# Antibody variants against a Pantoea phosphorylase

The target was a Pantoea sequence annotated as a glycogen/starch/alpha-glucan phosphorylase, possibly one domain of it. Its site was mostly helical, with a few loop residues.

Target sequence: MKYDNDNEIRALVGAVVSDLIKAGEPVHFHDITDALFRLSEETRDSRLKSLCQEAIAFFTRKMH

Starting antibody Fv: VH: QVQLVQSGAEVKKPGASVKVSCKASGYTFTRYPIHWVRQAPGQGLEWMGKIDPRRDHTKYNEKFKGKATMTSDTSASTAYMELSSLRSDDTAVYYCARGDHDVLPSFAYWGQGTTVTVSS VL: DIVMTQSPSTLSASVGDRVTITCKASQSVLTLLAWYQQKPGKAPKLLISDADNLQSGVPSRFSGSGSGTEFTLTISSLQPDDFATYFCQQVIQRPFTFGQGTKLEIK

All structures and outcomes here were computed, not measured. Residues are numbered sequentially along each chain rather than by an antibody scheme. Each trial modified the best design so far, called the parent.

## 1. Heavy-chain H101W

In CDR-H3, H101 only grazed target M63. With H101W, the antibody was predicted to bind more tightly, and it became the parent. The tryptophan packed against M63, its larger ring probably covering more of that nonpolar side chain.

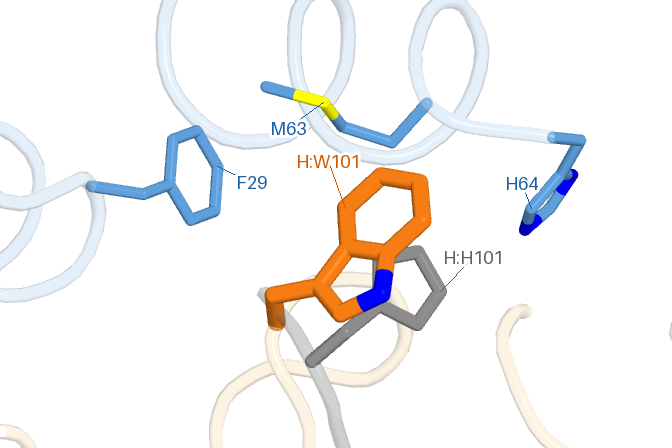
Heavy-chain H101W, with the old side chain gray, the new one orange, and target F29, M63 and H64 blue. The close-ups each come from a single predicted structure, whose polar contacts are dashed; a bond that most other predictions lack is treated as absent in the text.

## 2. Light-chain D50A+N53S

In CDR-L2, D50 lay against target T60, R61 and H64 and formed a salt bridge with R61, while N53 hydrogen-bonded to H64. The pair impaired predicted binding and was dropped. Alanine touched only T60, and serine made no lasting contact. Lost polar interactions were the likely cost, though neither mutation was tested alone.

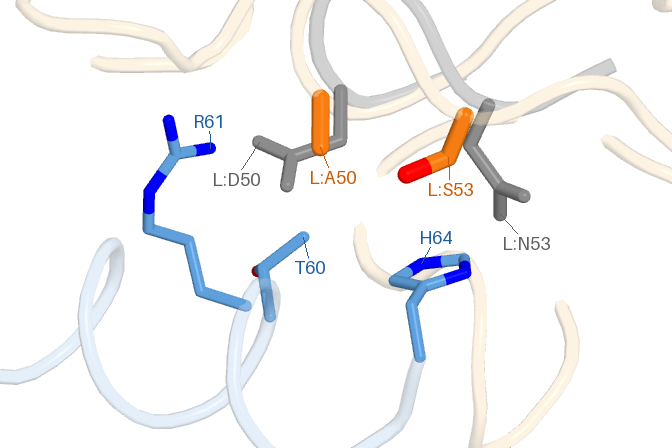
Light-chain D50A+N53S beside target T60, R61 and H64.

## 3. Light-chain R94K

R94 in CDR-L3 formed salt bridges with target D34 and E41 and rested on F37. Given R94K, the antibody was expected to bind worse, so the parent stayed. Lysine merely brushed F37 and E41, suggesting that charge alone could not replace arginine's reach and broad guanidinium group.

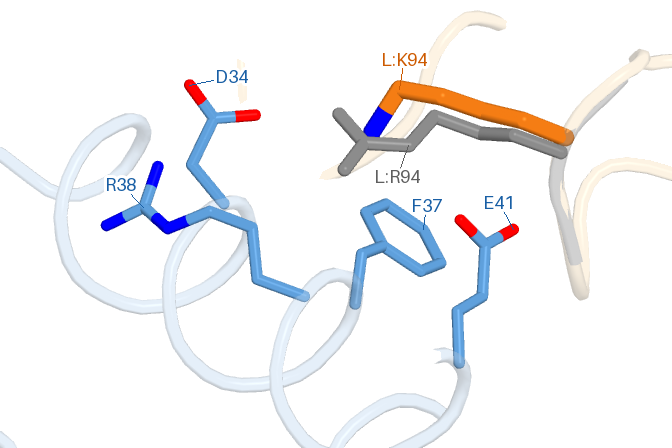
Light-chain R94K with target D34, F37, R38 and E41.

## 4. Heavy-chain R54K + light-chain D52E

R54 in CDR-H2 paired with target E25 and touched P26, while D52 in CDR-L2 paired with target R61. The prediction was reduced binding, and neither mutation was kept. Lysine bonded to target D31 and the P26 backbone, and glutamate retained the R61 bridge. These contacts did not readily explain the loss.

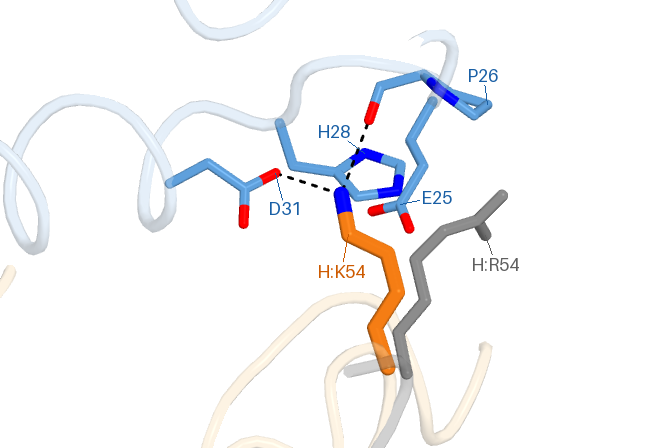
Heavy-chain R54K near target E25, P26, H28 and D31.

## 5. Light-chain F96L

F96 in CDR-L3 packed against target F37. In this parent, F96L reduced computed binding and was discarded. Leucine scarcely reached F37, so the larger aromatic ring probably filled that space better.

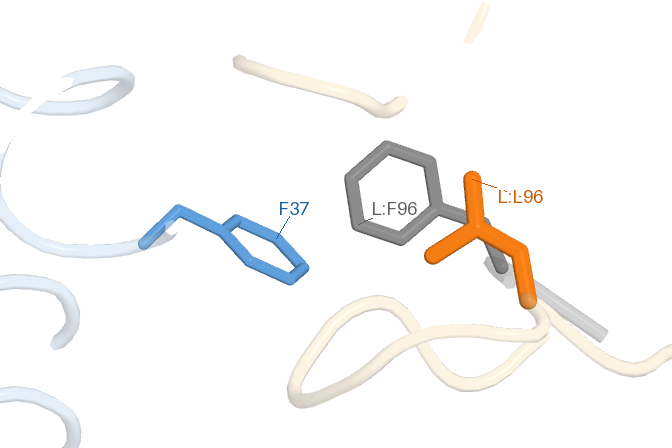
Light-chain F96L beside target F37.

## 6. Heavy-chain R31S

R31 in CDR-H1 leaned on target H28 and made a backbone hydrogen bond to target H30. With R31S, modelled binding tightened, giving a new parent. Serine kept the hydrogen bond, while heavy-chain R54 regained bonds to target D31 and the P26 backbone that had disappeared in trial 1. The smaller residue may have let the neighbouring loop settle.

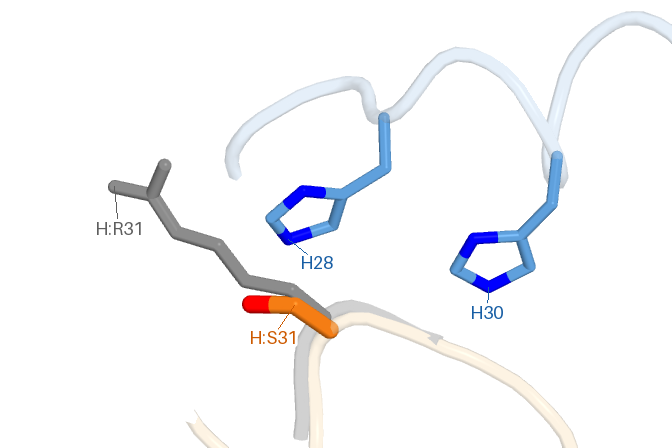
Heavy-chain R31S with target H28 and H30.

## 7. Heavy-chain R55K

R55 in CDR-H2 formed a salt bridge with target E25. Swapped into the parent, R55K left predicted binding about the same and was not adopted. Lysine paired with both target E25 and D31, so either positive side chain seemed adequate.

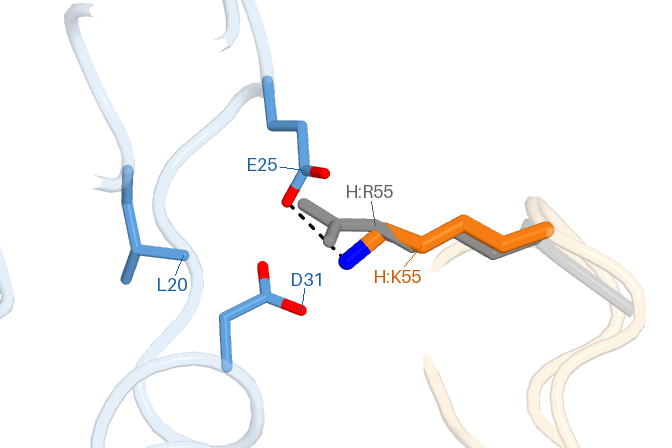
Heavy-chain R55K near target L20, E25 and D31.

## 8. Light-chain L30I

L30 in CDR-L1 sat against target E54 and A57. Given L30I, the antibody was expected to bind much as before, and leucine stayed. Isoleucine touched the same residues, consistent with its similar size and nonpolar character.

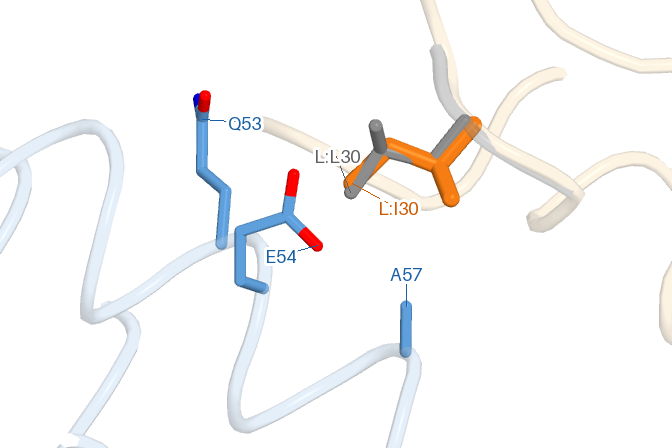
Light-chain L30I beside target Q53, E54 and A57.

## 9. Heavy-chain P33K+L104I

P33 in CDR-H1 rested on target H30, while L104 in CDR-H3 touched target F29 and H30 and made a backbone hydrogen bond to T60. The prediction was far weaker binding, and the pair was rejected. Lysine formed a salt bridge with target D34, isoleucine met target I56, and heavy-chain R54 lost hydrogen bonds. The new contacts apparently failed to make up for the original fit, but neither mutation could be blamed individually.

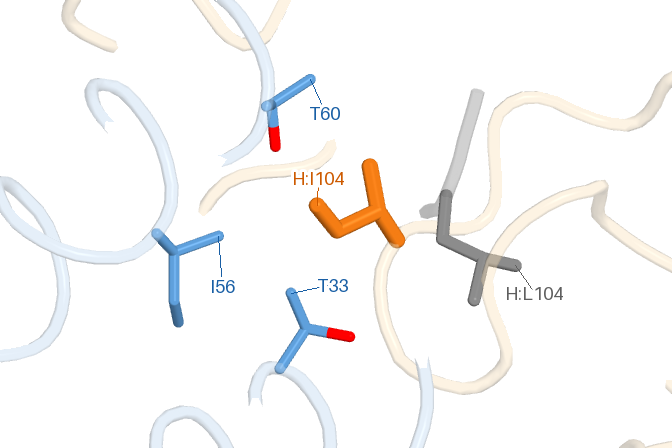
Heavy-chain L104I with target T33, I56 and T60, the old binder superimposed on the new pose.

## 10. Heavy-chain S31G

S31 in CDR-H1 made a backbone hydrogen bond to target H30. S31G left computed binding essentially unchanged, so serine remained. Glycine preserved that bond, suggesting that serine's advantage over arginine came from its small size rather than its hydroxyl.

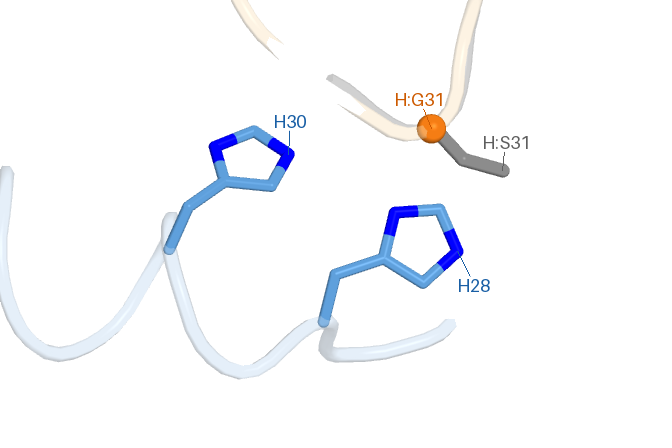
Heavy-chain S31G beside target H28 and H30.

## 11. Heavy-chain P33Y

P33, the CDR-H1 contact with target H30, was now changed alone. With P33Y, the antibody was predicted to bind far more loosely, and proline stayed. Tyrosine packed against and hydrogen-bonded to target D34, but heavy-chain K59 lost its bridge to target E41. Together with trial 9, this suggested that compact, rigid proline fitted better than a long side chain.

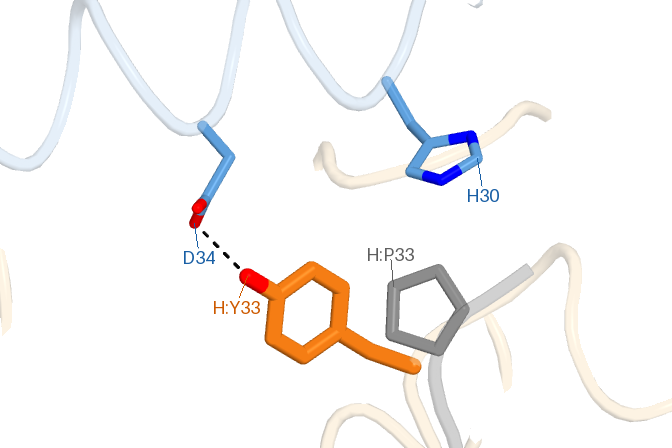
Heavy-chain P33Y with target H30 and D34.

## 12. Heavy-chain K59Q + light-chain I92L

K59 in CDR-H2 formed a salt bridge with target E41, and I92 in CDR-L3 touched target Q53. Together, the mutations severely impaired predicted binding and were dropped. The complex could not be modelled reliably, leaving the new contacts unknown. Removing the charge was a plausible cause, but the altered shape at light-chain 92 could also have mattered.

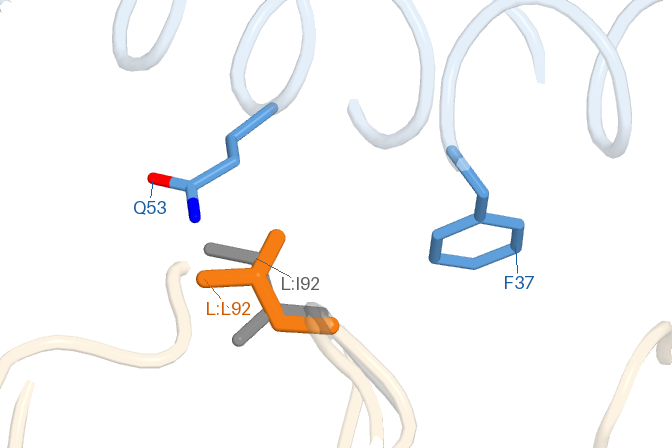
Light-chain I92L near target F37 and Q53.

## 13. Heavy-chain K50N

K50 in CDR-H2 formed a salt bridge with target D34. Given K50N, the antibody was expected to bind far worse, so lysine remained. Asparagine held no stable target contact, and heavy-chain D52 now lay near D34. The lysine had probably both anchored that target acid and offset repulsion between the carboxylates.

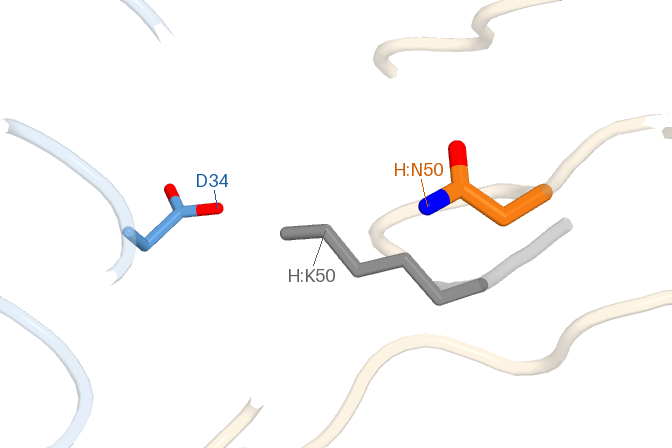
Heavy-chain K50N beside target D34.

## 14. Light-chain R94H

R94 in CDR-L3 still bridged target D34 and E41 and lay against F37. The prediction for R94H was reduced binding, and the parent stood. Histidine touched F37 and E41, with a backbone hydrogen bond to E41, but formed neither salt bridge. As with lysine, heavy-chain D52 ended up near target D34, supporting the idea that arginine best satisfied this acidic patch.

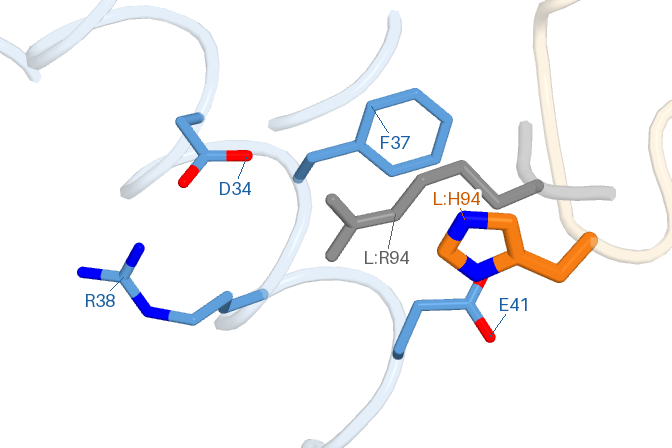
Light-chain R94H with target D34, F37, R38 and E41.

## 15. Heavy-chain P105L + light-chain T31D

P105 in CDR-H3 packed against target F37, while T31 in CDR-L1 only skimmed target R61. The pair boosted predicted binding and was carried forward. Leucine kept the F37 contact, aspartate formed a salt bridge with R61, and heavy-chain L104 exchanged its target H30 contact for F59. Charge pairing, better nonpolar packing or both may have helped, since neither mutation was isolated.

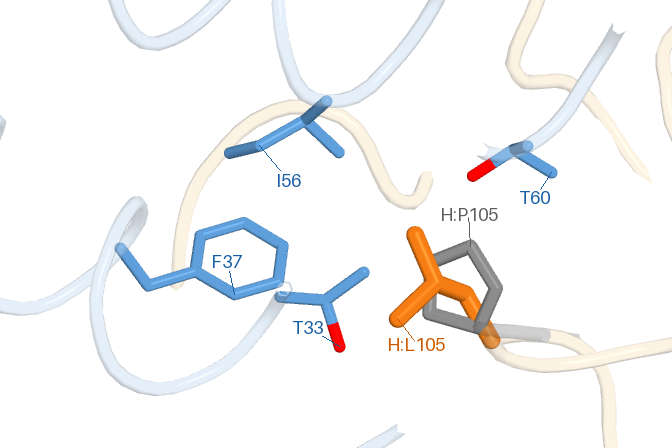
Heavy-chain P105L among target T33, F37, I56 and T60.

## 16. Light-chain L30I

In the new parent, CDR-L1 L30 still touched target E54 and A57. With L30I, the antibody was predicted to bind about as before, so leucine was retained. Isoleucine again kept both contacts, suggesting that this surface tolerated either branching pattern.

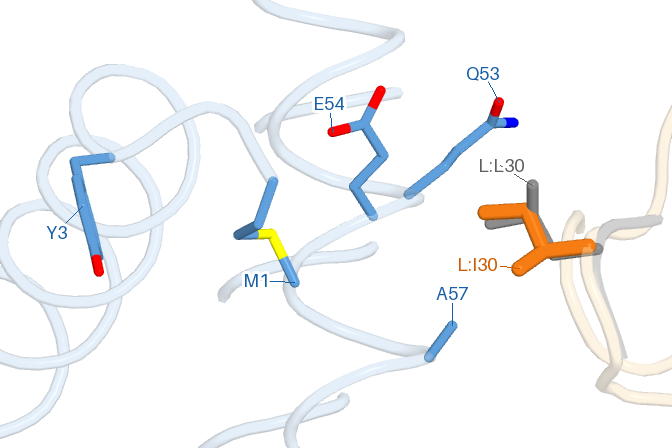
Light-chain L30I near target Q53, E54 and A57.

## The best design and what the target favored

The best design combined heavy-chain R31S+H101W+P105L with light-chain T31D and was predicted to bind far better than the start.

Final sequence: VH: QVQLVQSGAEVKKPGASVKVSCKASGYTFTSYPIHWVRQAPGQGLEWMGKIDPRRDHTKYNEKFKGKATMTSDTSASTAYMELSSLRSDDTAVYYCARGDWDVLLSFAYWGQGTTVTVSS VL: DIVMTQSPSTLSASVGDRVTITCKASQSVLDLLAWYQQKPGKAPKLLISDADNLQSGVPSRFSGSGSGTEFTLTISSLQPDDFATYFCQQVIQRPFTFGQGTKLEIK

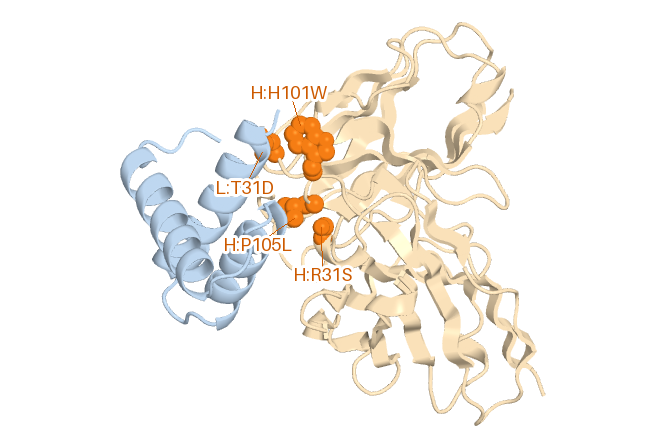
The final complex, with the target pale blue, the antibody pale orange and side chains that differ from the start as orange spheres.

The predictions favored matching the target's charged patches. Its acidic D34 and E41 suited heavy-chain K50 and K59 and, specifically, arginine at light-chain 94. Target E25 and D31 suited heavy-chain R54 and either arginine or lysine at heavy-chain 55. Around target R61 and H64, the preferred design placed acidic light-chain D31, D50 and D52 and polar N53.

On the nonpolar surface, the predictions favored substantial hydrophobic side chains: heavy-chain W101 and L104 around target M63, and light-chain F96 with heavy-chain L105 against target F37. Near target H30 they favored compact residues, namely serine or glycine at heavy-chain 31 and proline at 33. Light-chain 30 accepted leucine or isoleucine. Preferences drawn only from paired mutations remained less certain.

The predictions argued against adding bulk at heavy-chain 33, shrinking light-chain F96, or removing the charged partners of target D34, E41 and R61. They also cautioned against assuming that a conservative swap was harmless, because shape and reach appeared to matter alongside charge.